# Fitting a minibinder to a Thalassobaculum PAS domain protein

A tryptophan sits on a helix of the target, a PAS domain-containing protein from Thalassobaculum sp., offering its broad ring to a 76-residue helical minibinder. All structures and binding effects here come from a model that scores the interface; none is measured.

Target sequence: MLDSERWRISIRPLHDGVPAFPGFESIVDLWNRKRGGRLLPSRRDFELWDLGHWAGHVNFSIRTDRGPRFSLYGSENARLFGKDLTGQFLCDHIVDDYRSEIVSFFEELSRQIAVGHISGQSVMLDRQWLSVETLVLPLGDDHLIANRFMHVINAAIGPWMGTPRGWLADPH

Starting binder: MSRRRSAIAYIRLLFGLYSDDILDIANSGDEEARSALRSFYDAVRAWQRGEISDDEIFEALKRFHEVLKRWRRRRR

In silico complex, binder last:
Amino acid sequence: MLDSERWRISIRPLHDGVPAFPGFESIVDLWNRKRGGRLLPSRRDFELWDLGHWAGHVNFSIRTDRGPRFSLYGSENARLFGKDLTGQFLCDHIVDDYRSEIVSFFEELSRQIAVGHISGQSVMLDRQWLSVETLVLPLGDDHLIANRFMHVINAAIGPWMGTPRGWLADPH
Amino acid sequence: MSRRRSAIAYIRLLFGLYSDDILDIANSGDEEARSALRSFYDAVRAWQRGEISDDEIFEALKRFHEVLKRWRRRRR
């Protein structure tokens, strides 16, 4: 697990158990139910109404050699970050200095079969003034190889002051 | 948050989750499924123009979601 003054990255392999991250309990529970006894859920295991209040705050992506490419960019995320990134590569929209670290993060999620968590100041172009907490849940079309990701974003306007617990999990 | 913003989220989610099924329907010879797809798309456009309510677009979402579920069970 790597920490920095601006942001923190955590990688939790599933062989160590399903991790808990405050404020993400309901989406982790959903993801865990969808996989059942299999190592990973597939994207097709998620139906329209499953996401509840997370609808709009979830992106889906496909793993590529150039990092994840979004197959769906959630509408609330698009509103907050100012553009719909569906069909685009995440790393084309990352400040240059952080691209290799982000590529490495996603590669490690696939290699280890792990849940990832990033919190801190946003490294997205034109949105560095956002505070961001992102949970990344691996998905597998064959339930075994992590070839897709589900990105769950909790973000707010303003400087990073430490991860506010449950921005989206607060009831209103 | 708002009913309207929630509708936007679910419309985008439906197209994202069922994109392969929607393309399969569009490219199929199944006129009933293609008509359902056109009707849903027309409802989205009418809703965007303010011609139908937020409740009406949620009913359209429910109806088309059932079409998509039936399509998946039939496998074409």

Mutations are always in the binder, and each design is built from, and compared with, the running best.

## Design 1

Q: Binder R12, in helix 1, forms a salt bridge with target D84, hydrogen-bonds to the Y73 backbone and rests against S75. What does R12D do?

A: It is predicted to bind better and becomes the running best. D12 only grazes target L72 and S75, and binder D21 loses its salt bridge to target R44. These losses do not explain the gain.

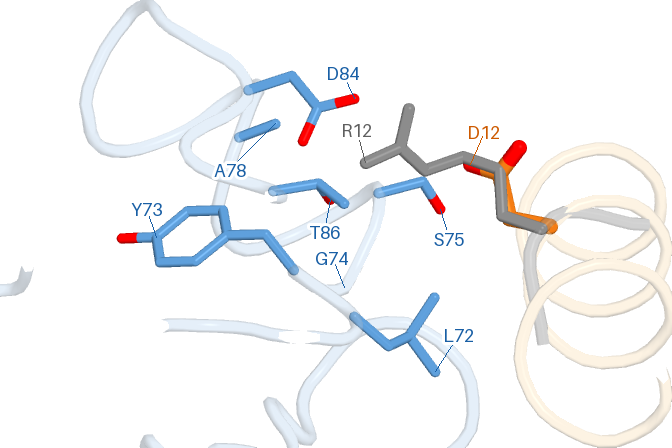
R12D near target Y73, S75 and D84, with the old side chain gray, the new one orange and target residues blue. The close-ups each come from a single predicted structure, whose polar contacts are dashed; only those that persist from model to model count as bonds in the text.

## Design 2

Q: In helix 1, Y10 lies against target L48, W49 and A55 and hydrogen-bonds to the G52 backbone. How does Y10H fare?

A: It outperforms in silico and is kept. Histidine retains the packing without the hydrogen bond, suggesting that a smaller ring fits this spot well.

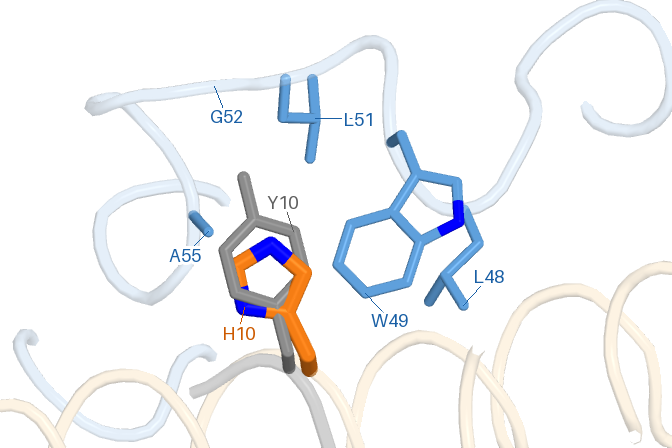
Y10H beside target L48, W49, G52 and A55.

## Design 3

Q: R5, early in helix 1, pairs with target E76 and leans on the like-charged R79. What follows from R5K?

A: The design is inferior by the score and is dropped. K5 touches E76 without a salt bridge yet stays near R79, and binder M1 loses E76. Lysine probably keeps the repulsion while giving up the compensating ion pair.

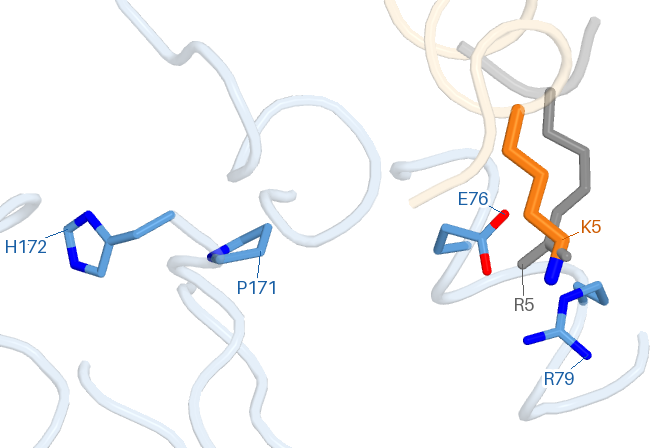
R5K with target E76 and R79.

## Design 4

Q: L13, in helix 1, sits against target L51 and A55. What happens with L13R?

A: Predicted binding is far worse, so leucine stays. The model cannot place the binder reliably, plausibly because a long, charged side chain is costly on this nonpolar patch.

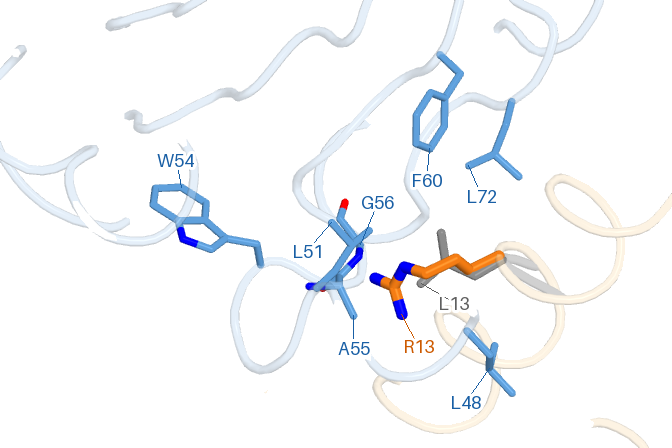
L13R overlaid on the earlier pose, near target L48, L51 and A55.

## Design 5

Q: One turn along, L17 contacts target E47 and F60. How does L17Q compare?

A: It underperforms heavily in silico and is discarded. No dependable pose emerges; a polar amide is probably a poor substitute for leucine against the F60 ring.

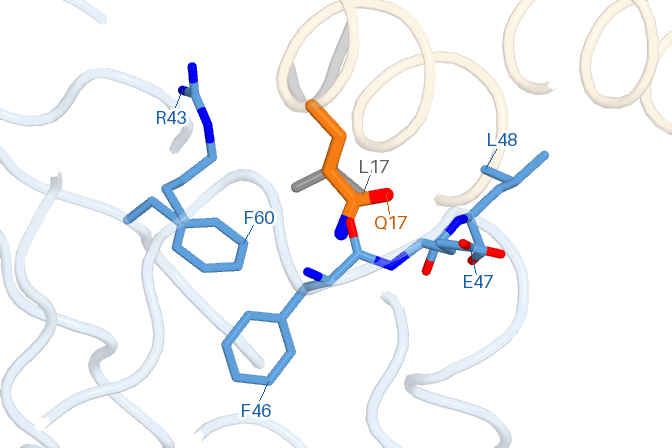
L17Q overlaid on the earlier pose, near target E47 and F60.

## Design 6

Q: M1, in the binder's opening loop, touches target E76, while F58 and K62 in helix 3 meet target W49. What do M1K, F58L and K62Y do together?

A: This design is predicted to bind worse and is dropped. K1 keeps E76 and adds hydrogen bonds to the target backbone at H53 and A55. L58 still meets W49, but Y62 only brushes it, and binder H65 loses its hydrogen bond there. A looser hold on W49 may be responsible, though no mutation is isolated.

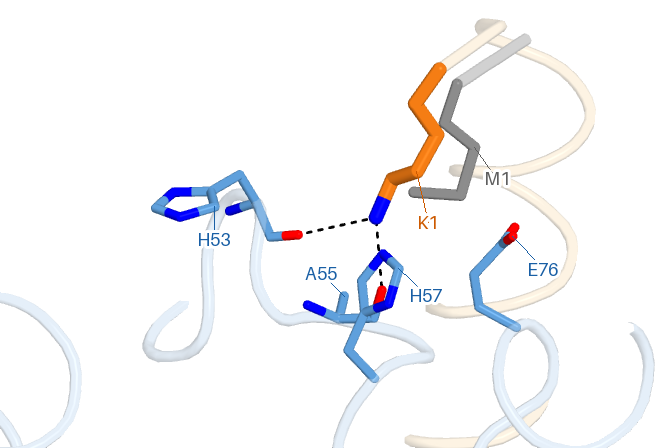
M1K with target H53, A55 and E76.

## Design 7

Q: L23, in helix 1, has no lasting contact with the target. What comes of L23A?

A: It is superior by the score and carries forward. A23 also stays clear of the target, but binder Y18 and H65 gain hydrogen bonds to target E47. The smaller residue may let the helices settle differently.

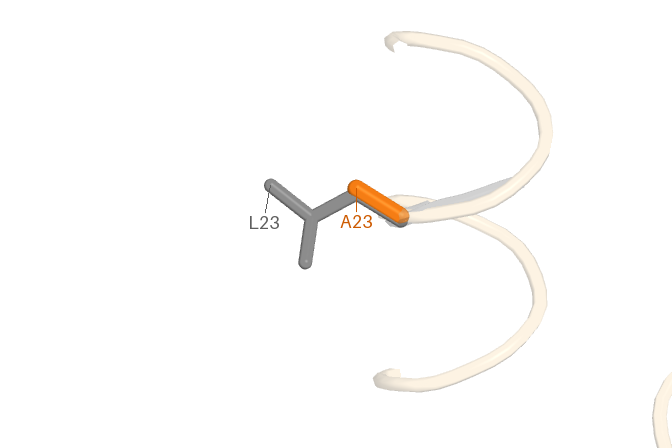
L23A, with the old binder overlaid on the new pose and no target residue close enough to draw.

## Design 8

Q: L61, in helix 3, presses against target W49. What is the effect of L61T?

A: The design is predicted to bind far worse and is set aside. Its placement becomes uncertain. Threonine is shorter, more polar and less suited to helices, so it probably covers the tryptophan poorly.

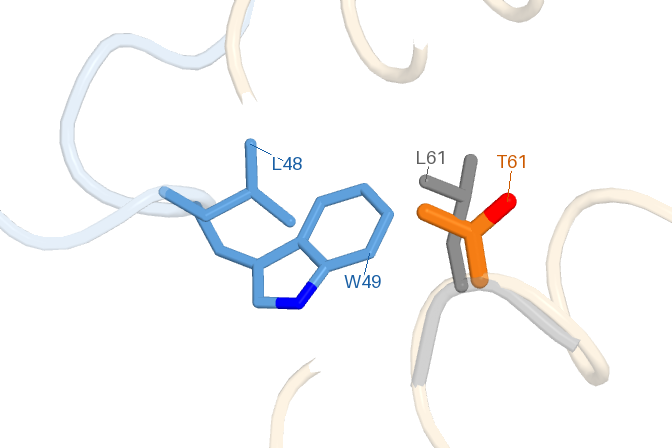
L61T near target L48 and W49.

## Design 9

Q: S6 and S19 in helix 1 make no consistent target contact, and K62 rests on target W49. How do S6M, S19K and K62H fare?

A: Together they outperform in silico, and all are kept. M6 skims target G52, H53 and A55, K19 remains unengaged, and H62 lies against W49. Binder I8 gains target P164 and the L17 backbone hydrogen-bonds to target R43, although D12 now approaches the like-charged D84. The wider interface may help, but the credit cannot be divided.

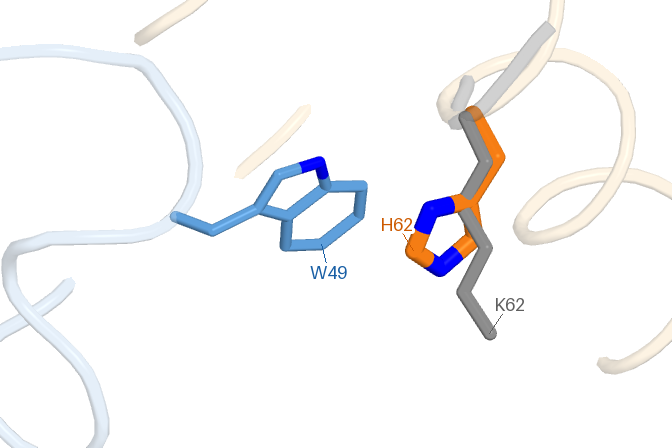
K62H beside target W49.

## Design 10

Q: Binder R5 pairs with target E76, L17 contacts R43 and F60, and H62 meets W49. What happens with R5I, L17I and H62E?

A: The score is far inferior, and the running best stands. The model finds no trustworthy pose. Removing the ion pair, branching the side chain beside F60 or placing an acid against W49 could each contribute.

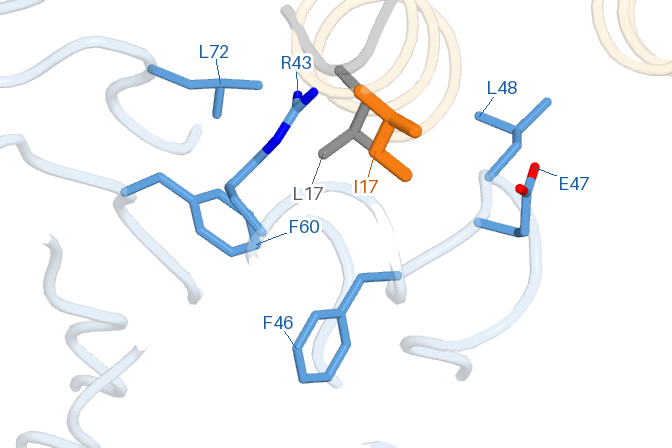
L17I overlaid on the earlier pose, near target R43 and F60.

## Design 11

Q: In helix 1, A9 touches target A55 and A23 has no partner; F58 meets target W49. What do A9P, A23S and F58I yield?

A: Predicted binding is much worse, and none is retained. The binder has no well-defined placement. Proline breaks helical hydrogen bonding and is a natural suspect, but its effect is not separated from the others.

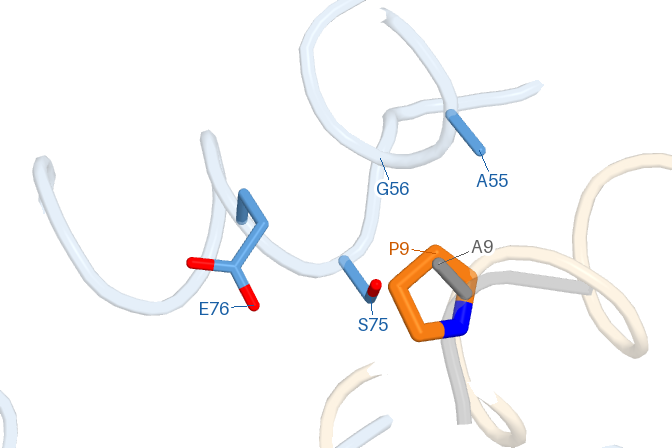
A9P overlaid on the earlier pose, near target A55 and G56.

## Design 12

Q: Helix 1 reaches target W167 through I8 and F15, with I8 also touching P164. Binder R72, in helix 3, pairs with target E47 beside the like-charged R43 and R44. How do I8V, F15H and R72H compare?

A: The combination underperforms in silico and is dropped. V8 only grazes target S75, H15 loses steady contact, and H72 hydrogen-bonds to R44 instead of pairing with E47. Binder I11 also leaves W167, and Y18 loses E47 and L48. The cost probably reflects several of these losses.

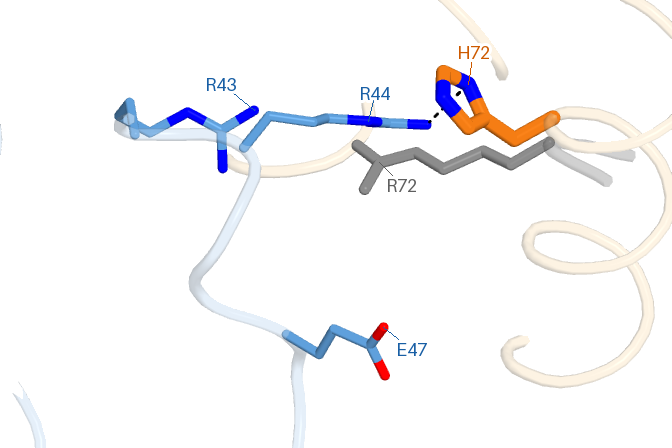
R72H with target R43, R44 and E47.

## Design 13

Q: Binder H10 spans target L48, W49 and A55. What does H10S do?

A: It is predicted to bind worse, so histidine remains. Serine reaches only W49, and binder I8 and F15 lose target P164 and W167, despite a new hydrogen bond from binder H62 to W49. Taken with tyrosine, this suggests that a compact ring fills the space best.

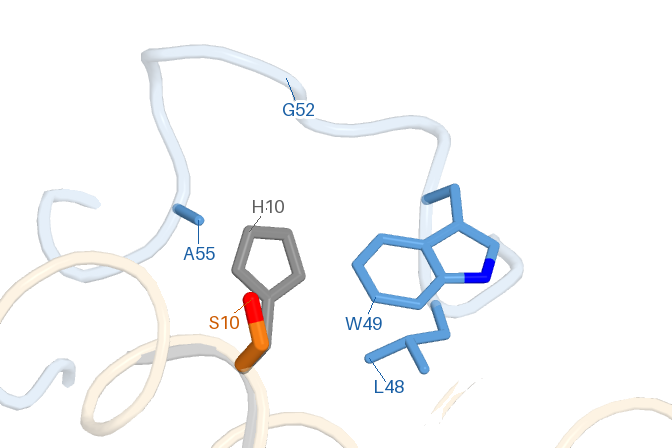
H10S beside target L48, W49 and A55.

## Design 14

Q: D21, in helix 1, makes only glancing contact with target R44. What follows from D21E?

A: By the score it is inferior, and aspartate stays. E21 forms a salt bridge with R44, but binder I8, I11 and F15 lose their packing on target P164 and W167. The new ion pair may shift the helix at the expense of that patch.

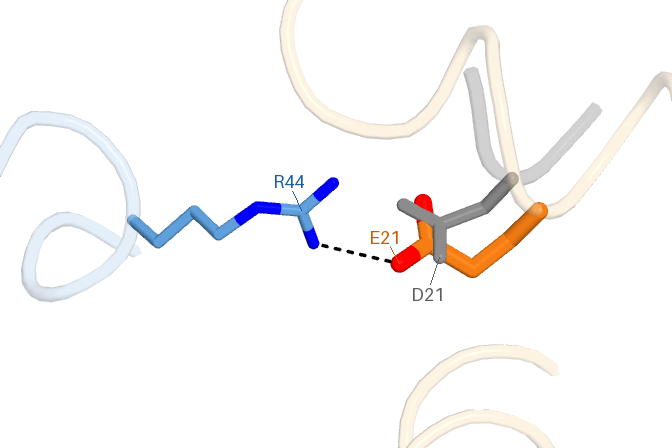
D21E with target R44.

## Design 15

Q: F58, in helix 3, rests against target W49. How does F58W fare?

A: It underperforms in silico and is not kept. W58 still meets W49, but binder I8 and I11 lose target P164 and W167. The larger ring may tilt the binder away from them.

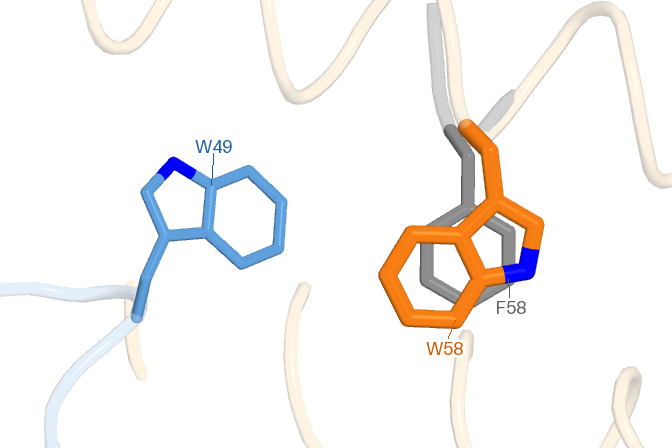
F58W beside target W49.

## Design 16

Q: Binder M1 touches target E76, F58 meets W49, and R72 pairs with E47 while leaning on R44. What comes of M1E, F58M and R72Y?

A: The design is predicted to bind far worse and is discarded. E1 leaves the target, perhaps repelled by E76. M58 keeps W49, and Y72 touches R44 without the salt bridge. Binder Y18 loses its hydrogen bond to E47, while I8 and V44 lose target P164 and W167. No single cause can be assigned.

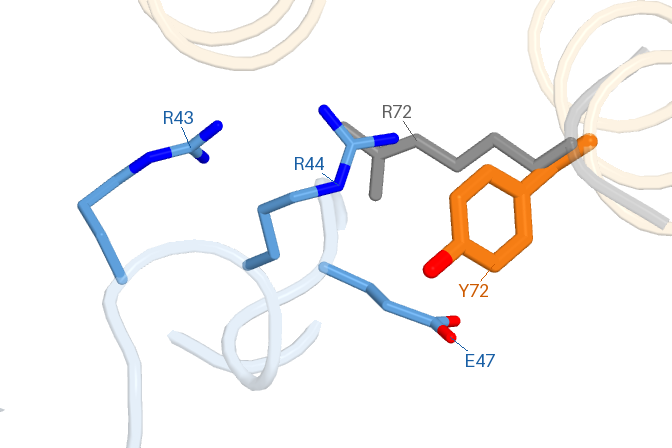
R72Y with target R43, R44 and E47.

## Design 17

Q: G16, in helix 1, grazes target R43 and L72; binder F58 meets W49 and binder R72 pairs with E47. What do G16S, F58R and R72N do?

A: They are far inferior by the score, leaving the running best unchanged. The model settles on no reliable pose. Crowding at position 16, charge beside W49 and loss of the ion pair are all possible causes.

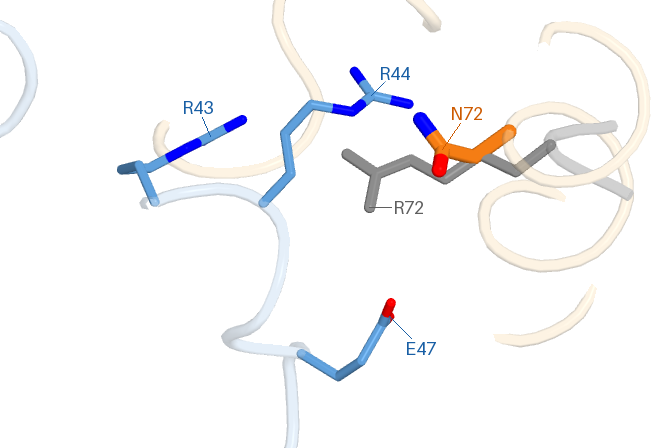
R72N overlaid on the earlier pose, near target R43, R44 and E47.

## The resulting binder

Design 9 is the best overall, carrying S6M, Y10H, R12D, S19K, L23A and K62H. It is predicted to bind far better than the start, with a confidently modelled interface.

Final binder: MSRRRMAIAHIDLLFGLYKDDIADIANSGDEEARSALRSFYDAVRAWQRGEISDDEIFEALHRFHEVLKRWRRRRR

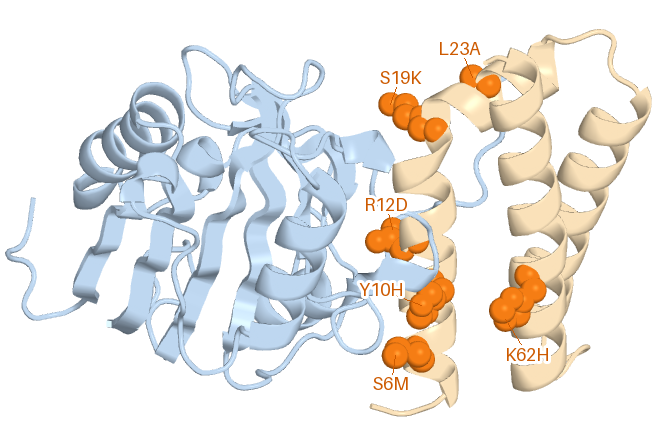
The final complex, with the target pale blue, the binder pale orange and side chains that differ from the start as orange spheres.

## What this target wants

The predictions favor enclosing target L48 and W49 with binder H10, L14 and Y18 from helix 1 and F58, L61, H62 and H65 from helix 3. Position 10 does best with a compact ring, 58 with phenylalanine rather than tryptophan, and 61 with leucine. Leucines at 13 and 17 suit the nonpolar surface around target L51, A55 and F60.

The favored pose also covers target P164, W167, L168 and P171, using binder I8, I11 and F15 with Y41, V44 and Q48 from helix 2. At the edges, binder R5 pairs with target E76, while Y18, H65 and R72 engage target E47. Aspartate is preferred to arginine at 12, and alanine to leucine at 23.

The predictions argue against charged or polar replacements for the interface leucines and, less certainly, proline within helix 1. They also disfavor gaining a salt bridge at the price of packing around target W167.